The target is a VWA domain-containing protein from Megasphaera elsdenii.

Target sequence: MMKENNIKIIFDLSGSMNELGRRAVLRTYFAAIHKQYPDIQFWGWNKTVFPVLKVKDIVARDIVSGEALVKFLGQGKNGGVFLLVSDGIWEKGIAEDIFTAARKKILSVQIGAYAKNLMLSEAAGNSKKVWEIEDLSMLLHHLLNGMEVDCD

Starting nanobody, numbered sequentially along the chain: QVQLQESGGGLVQAGGSLRVSCAASGRTVSDYLMAWFRQAPGKEREFLAAMSRRGSTFYGDSVRGRFTISRDYAKNSVDLQLDGLRPEDTAVYYCAASSSILFNPDDTSYDYWGQGTQVTVSS

The predicted pose of the binder on its target:
Amino acid sequence: MMKENNIKIIFDLSGSMNELGRRAVLRTYFAAIHKQYPDIQFWGWNKTVFPVLKVKDIVARDIVSGEALVKFLGQGKNGGVFLLVSDGIWEKGIAEDIFTAARKKILSVQIGAYAKNLMLSEAAGNSKKVWEIEDLSMLLHHLLNGMEVDCD
Amino acid sequence: QVQLQESGGGLVQAGGSLRVSCAASGRTVSDYLMAWFRQAPGKEREFLAAMSRRGSTFYGDSVRGRFTISRDYAKNSVDLQLDGLRPEDTAVYYCAASSSILFNPDDTSYDYWGQGTQVTVSS
Repeated sequence: MMKENNIKIIFDLSGSMNELGRRAVLRTYFAAIHKQYPDIQFWGWNKTVFPVLKVKDIVARDIVSGEALVKFLGQGKNGGVFLLVSDGIWEKGIAEDIFTAARKKILSVQIGAYAKNLMLSEAAGNSKKVWEIEDLSMLLHHLLNGMEVDCD
Repeated sequence: QVQLQESGGGLVQAGGSLRVSCAASGRTVSDYLMAWFRQAPGKEREFLAAMSRRGSTFYGDSVRGRFTISRDYAKNSVDLQLDGLRPEDTAVYYCAASSSILFNPDDTSYDYWGQGTQVTVSS
């Protein structure tokens, strides 16, 4: 059974996340989930990885750094899980680097209307499962109740 | 705003199967997080299964592996297939809908309810 403080939600806050209302969607889900699950951690990712504590911290700019995220993922030694929320628009190789560094610690959550998101699927590793942001609350409920989420 | 009507309940022998259906009117079922609950006499309402707007499913522990939630767009309905029925599954089965972006199995999270359909499982 997963505890709230073992769950880290990482928002891709690169510049493409300003498009198609994506930033507003992230802010809406942050506000709702943070209220319901106050111990779940939120982080932003672009050139660096930084905490998101308030809606106003959700600001999208720059490009993502695979190295910065890989370093951040290496700090989670005690069975925590990372939920990576992104449009999956990354340079080639970033998804493989994430998977290699995190190995079954990453669950991919898509924002945007892509039918097949290969980068997010590759970052999810062996499962290849990509959740949609509309199901983020249901995914959290699976995790908090000890249910398998990456064995589809 | 959405109106829900359950059907398909009835009497079935233990080990049997039954399909209950929740027809929606006024709005489409895909506009809501849809759930099934049941309530046996003298007991609290129990969460059974939910389907998100995107079609993802969640099952309560007591019914996982036996019940299957599905969506029929042509009939604008959300159905619950009840397999491996036992006498303790005897209850009124309710359909519910939530406009929330958050999934929650607690019945207080659902805005719209049907009137229920009786399922009775004999020994």

Every structure and binding outcome here is computed, and none has been measured.

What does S52T+S56G do to the starting design? It is predicted to be severely damaging. The binder's Ser52 and Ser56, in CDR2, both hydrogen-bond to the target's Asp135, and the variant has no reliable docking position. Threonine keeps a hydroxyl while glycine has none, so losing the bond from position 56 is a plausible cause. The starting design remains the template, the best design so far.

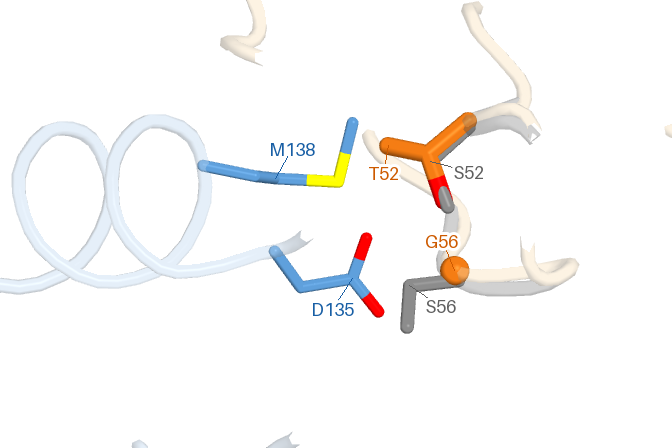
S52T+S56G overlaid on the earlier pose near the target's Asp135 and Met138, with old side chains gray, new ones orange and target residues blue. Dashes in these pictures mark polar contacts in a single prediction; only those that persist from model to model count as bonds in the text.

How does P105I+D111F, in CDR3, compare? It ranks higher and becomes the template. The binder's Pro105 rests against the target's His141, whereas Ile105 only grazes it, and neither Asp111 nor Phe111 keeps a steady hold on the target. The contacts do not explain the gain.

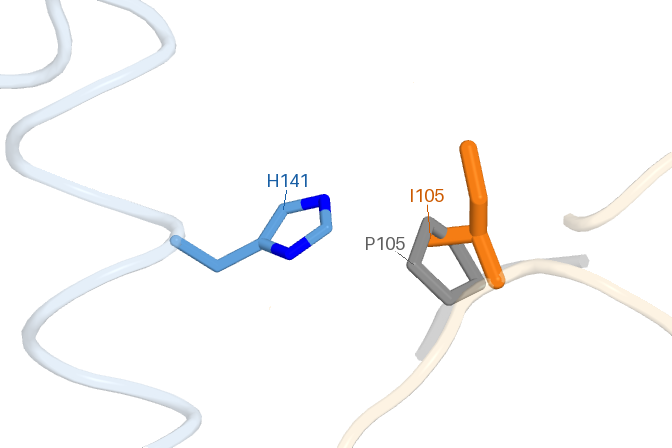
P105I beside the target's His141.

What happens with S56N+L102F? The pair ranks far lower, and the template stands. The binder's Ser56 bonds to the target's Asp135, and its Leu102, in CDR3, lies against the target's helical Ala32 and Gln36. The variant cannot be placed with confidence. Both substitutions add bulk, and either could disturb the fit.

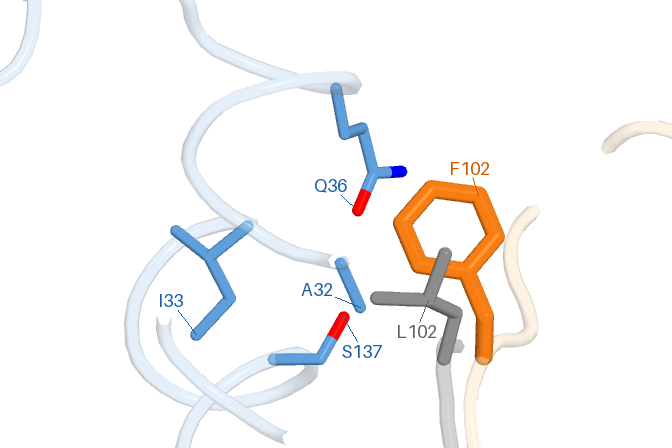
L102F overlaid on the earlier pose near the target's Ala32, Ile33, Gln36 and Ser137.

And if the step is I101L+L102F? This is predicted to be very damaging. The binder's Ile101 sits against the target's Thr28, Tyr29 and Ala32, with Leu102 further along that helix. Both replacements are hydrophobic, yet no dependable pose results, which suggests that shape matters here as well as oiliness.

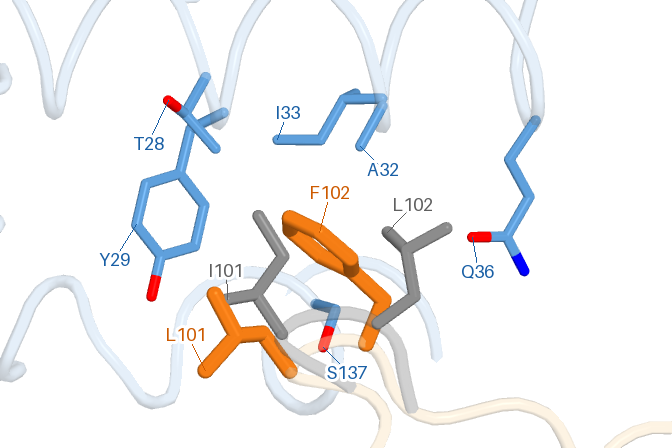
I101L+L102F with the target's Thr28, Tyr29, Ala32, Ile33, Gln36 and Ser137.

Where does F58L+L102P rank? Far lower than the template. The binder's Phe58, in CDR2, covers the target's Met138, His141, His142 and Met147, and the variant's placement is uncertain. Leucine offers less surface than that ring, while proline at 102 restricts the CDR3 backbone. Either could be responsible.

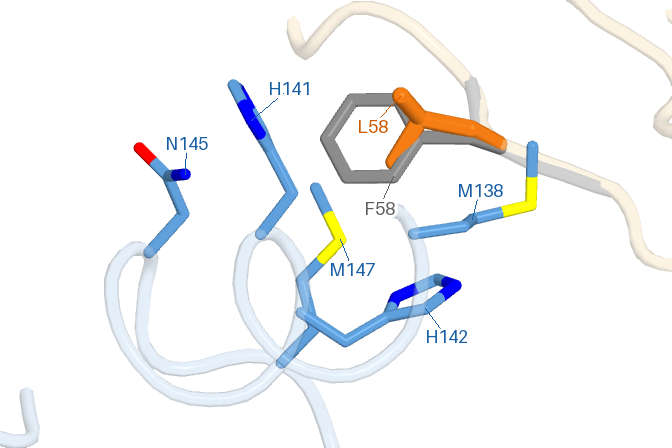
F58L overlaid on the earlier pose near the target's Met138, His141, His142, Asn145 and Met147.

What is the effect of A50Y+I101Q? It is predicted to be highly damaging. The binder's Ala50, in CDR2, just brushes the target's Met138, and Ile101 supplies nonpolar contact with the target's Tyr29 and its neighbors. No convincing complex emerges. Tyrosine may crowd the first site, or glutamine may be too polar for the second.

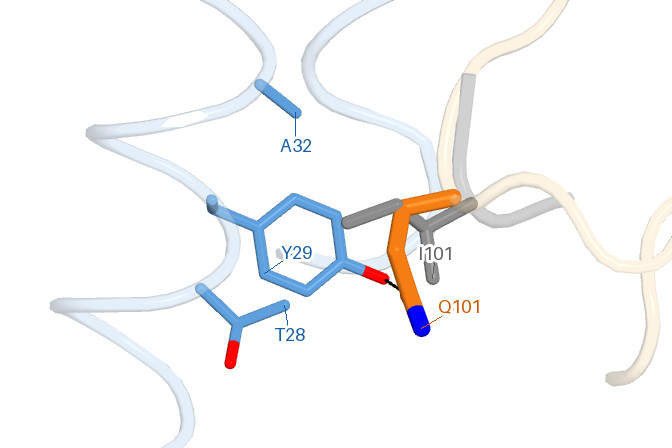
I101Q with the target's Thr28, Tyr29 and Ala32.

How does A50M+R54Y fare? It ranks much lower. The binder's Arg54, in CDR2, forms a salt bridge with the target's Glu132 and leans on Glu134 and Asp135, whereas the variant has no trustworthy pose. A bulky ring may suit this acidic patch poorly, or methionine may overfill the space at binder position 50.

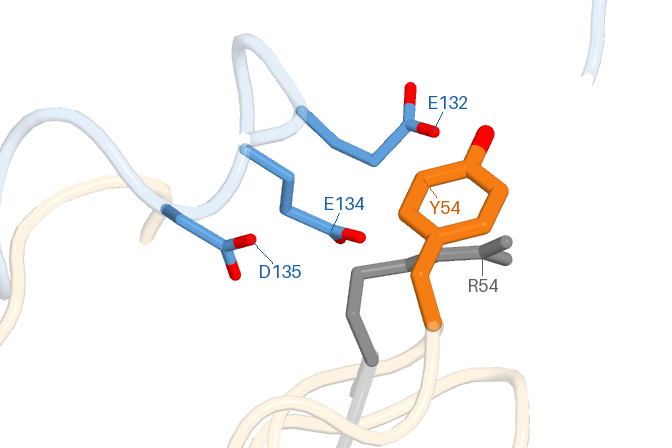
R54Y with the target's Glu132, Glu134 and Asp135.

What comes of L33V+Y59W? The step is predicted to be severely damaging. The binder's Leu33, in CDR1, and Tyr59, in CDR2, only skim the target's Met138 and Met147, respectively. Such light contacts do not explain why the variant fails to dock reliably.

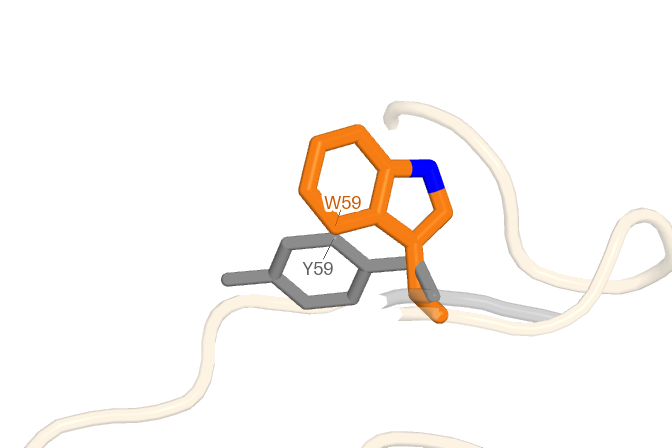
Y59W overlaid on the earlier pose, with no target residue near enough to draw.

What about L102Y+F103L? It ranks far lower, so the template is unchanged. The binder's Phe103, in CDR3, hydrogen-bonds through its backbone to the target's Gln36 and Ser137 and nestles against Ser137, Met138 and His141. The variant has no settled position. Leucine keeps the same backbone groups but may fill that site poorly, and tyrosine in place of Leu102 could also contribute.

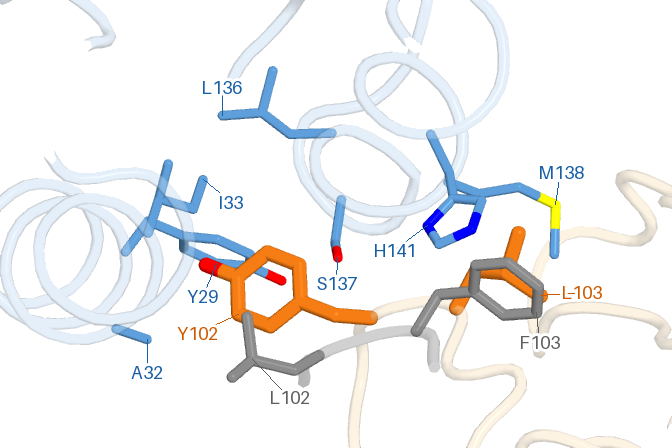
L102Y+F103L overlaid on the earlier pose near the target's Tyr29, Ala32, Ile33, Ser137, Met138 and His141.

How does S52T+R54S turn out? It is predicted to be advantageous and becomes the template. The binder's Thr52 keeps serine's hydrogen bond to the target's Asp135 and its contact with Met138. Ser54 gives up the salt bridge to the target's Glu132, but still touches that residue and hydrogen-bonds to Asp135. The binder's Arg53 now meets the target's Glu134, while its framework Arg64 leaves Met147. Short hydroxyl side chains appear to suit Asp135. This result also points to S56G as the likelier problem in the first step.

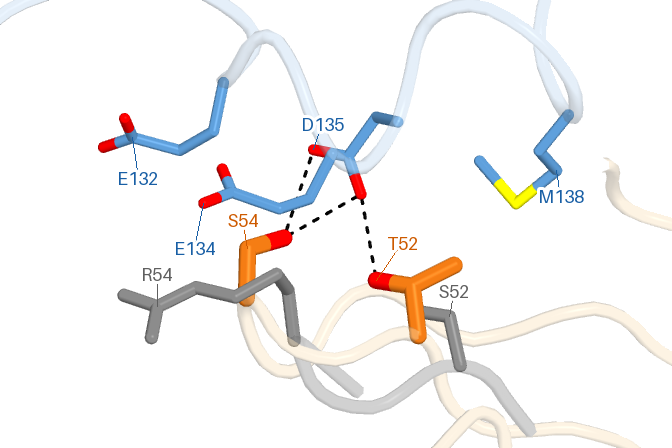
S52T+R54S with the target's Glu132, Glu134, Asp135 and Met138.

What does L102H+Y110G bring? It ranks higher and is carried forward as the template. The binder's Leu102 touches the target's Ala32, Ile33 and Gln36. His102 lies against Tyr29, Ala32, Ile33 and Ser137, and hydrogen-bonds to Gln36 and Ser137. A ring that both packs and bonds plausibly suits this partly polar site.

The pose also shifts. The binder's Phe47 and Ala50 settle on the target's Met138, Phe58 trades His141 and Met147 for Trp131, and Ile101 leaves Ala32. Binder position 110, in CDR3, has no steady target contact before or after, but glycine could alter the loop, so histidine cannot take sole credit.

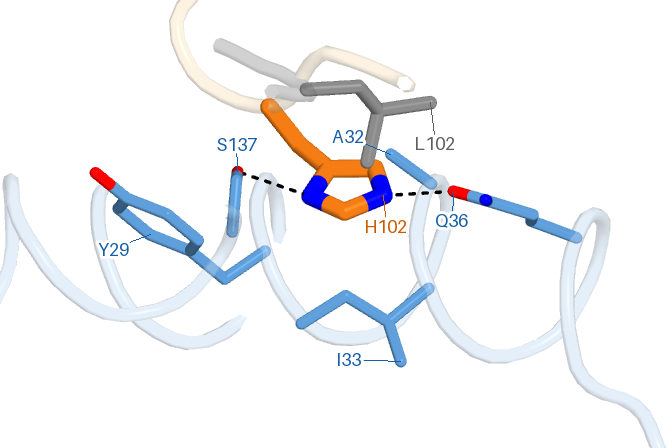
L102H with the target's Tyr29, Ala32, Ile33, Gln36 and Ser137.

Where does R53N+S54H leave the design? It ranks far lower. The binder's Asn53 touches the target's Glu134 as arginine does. His54 lies against Glu132 and Glu134 but lacks serine's hydrogen bond to Asp135. The binder's His102 also loses the target's Tyr29, and its Asp106 loses a hydrogen bond to His141. New contacts with the target's Met138 and Met147 apparently do not compensate.

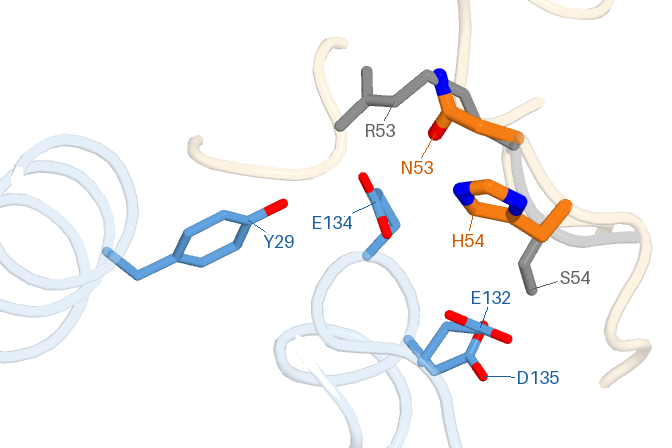
R53N+S54H with the target's Tyr29, Glu132, Glu134 and Asp135.

What is the verdict on S54N+F58S? It is predicted to be very damaging. In the template, the binder's Ser54 bonds to the target's Asp135, and Phe58 spans Trp131, Asp135, Met138, Leu139 and His142. The variant cannot be docked with any certainty. Removing the ring from this largely hydrophobic patch is a likely cause, though asparagine may contribute.

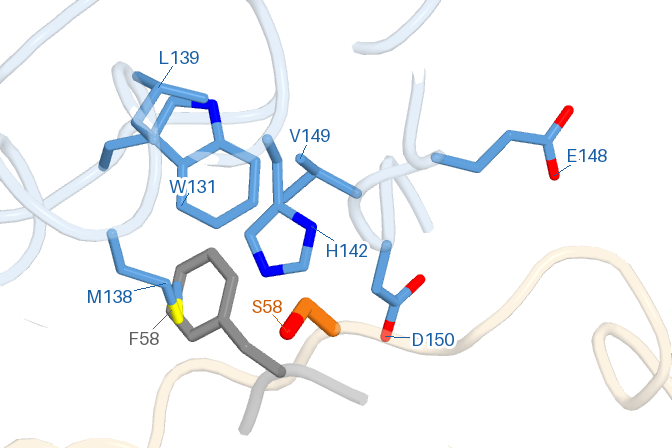
F58S with the target's Trp131, Met138, Leu139, His142 and Glu148.

How does N104I+I105L, in CDR3, compare with the template? It ranks lower. Like the residues they replace, the binder's Ile104 touches the target's Gln36, and Leu105 touches Met138 and His141. However, the binder's His102 loses its Tyr29 contact and Gln36 hydrogen bond, and Asp106 no longer bonds to His141. Despite added contacts with the target's Trp131 and Met147, the loop seems less well seated.

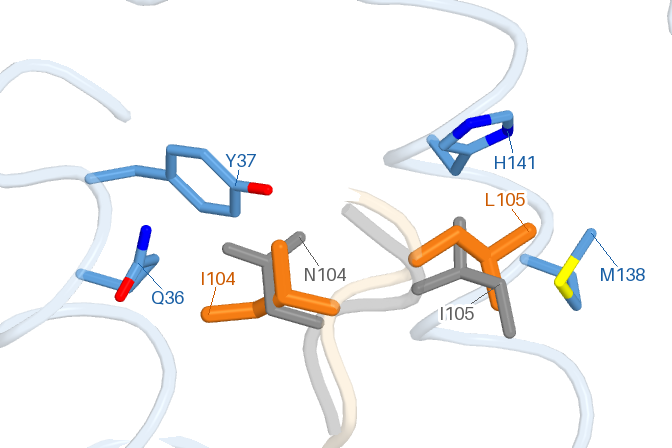
N104I+I105L with the target's Gln36, Tyr37, Met138 and His141.

What follows from I105T+D106Q? It is predicted to be damaging. The binder's Ile105 packs against the target's Met138 and His141, but the smaller Thr105 hardly reaches His141. Gln106 has no steady contact to replace aspartate's hydrogen bond to that histidine. The binder's Ile101 also loses its backbone bond to the target's Tyr29, and His102 leaves Tyr29 and Ala32. A looser CDR3 may outweigh the contacts gained elsewhere.

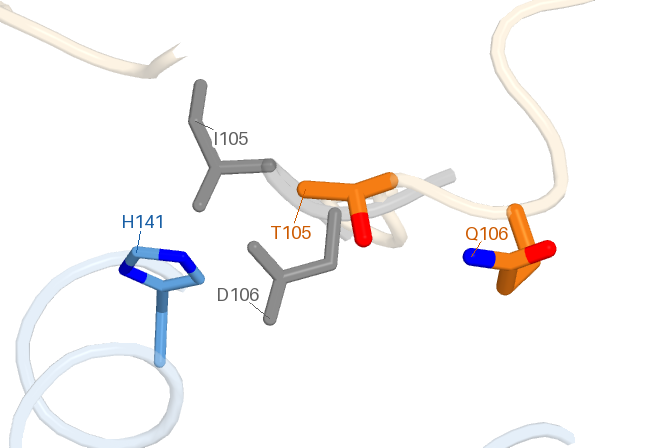
I105T+D106Q near the target's His141, with the old binder overlaid on the new pose.

What does H102F+I105P do? It ranks lower, and the template stays. The binder's Phe102 contacts the target's Ala32, Ile33, Gln36, Tyr37 and Ser137, but its ring cannot make histidine's hydrogen bonds. Pro105 keeps isoleucine's partners, Met138 and His141. Neighboring CDR3 residues lose contacts, while the binder's Arg64 gains a salt bridge to the target's Asp150. The missing hydrogen bonds are a plausible reason, though proline may also matter.

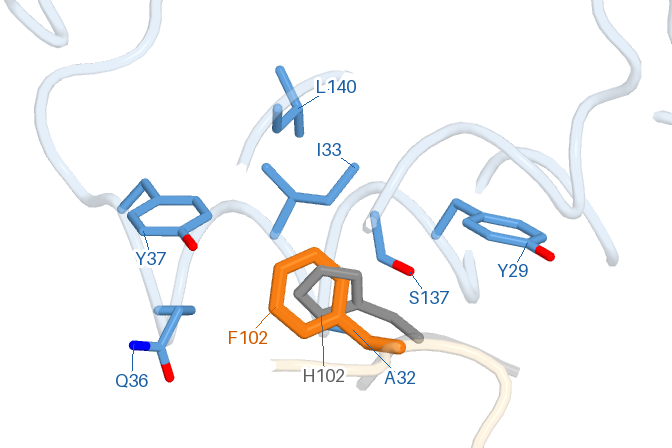
H102F with the target's Tyr29, Ala32, Ile33, Gln36, Tyr37 and Ser137.

The best design overall carries S52T+R54S+L102H+P105I+Y110G+D111F. It ranks far higher than the start and has a confidently predicted interface.

Final sequence: QVQLQESGGGLVQAGGSLRVSCAASGRTVSDYLMAWFRQAPGKEREFLAAMTRSGSTFYGDSVRGRFTISRDYAKNSVDLQLDGLRPEDTAVYYCAASSSIHFNIDDTSGFYWGQGTQVTVSS

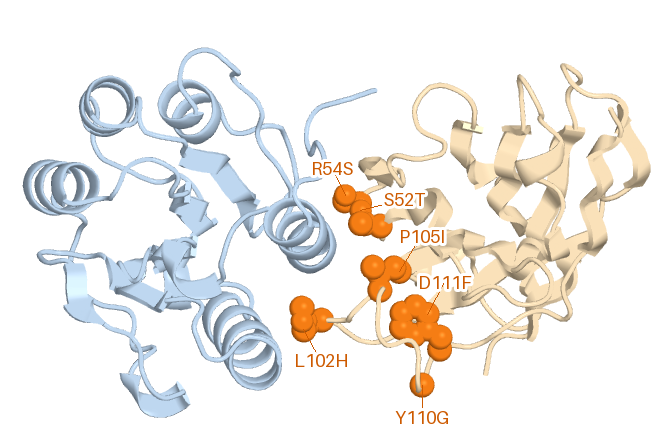
The final complex, with the target pale blue, the binder pale orange and side chains that differ from the start as orange spheres.

The predictions favor small hydroxyl side chains at binder positions 52, 54 and 56, all bonding to the target's Asp135. They favor hydrophobic cover for the target's Met138, chiefly from the binder's Phe58, Phe103 and Ile105, with Phe58 extending to Trp131 and Leu139. In CDR3, they also favor isoleucine at 101 against the target's Thr28 and Tyr29, histidine at 102 bonding to Gln36 and Ser137, and aspartate at 106 bonding to His141.

Since the substitutions come in pairs, individual blame is uncertain. With that caution, the predictions argue against enlarging the binder's Ala50, shrinking Phe58 or Phe103, putting a ring at 54, replacing Ser56 or Ile101, or giving up the hydrogen bonds of His102 and Asp106.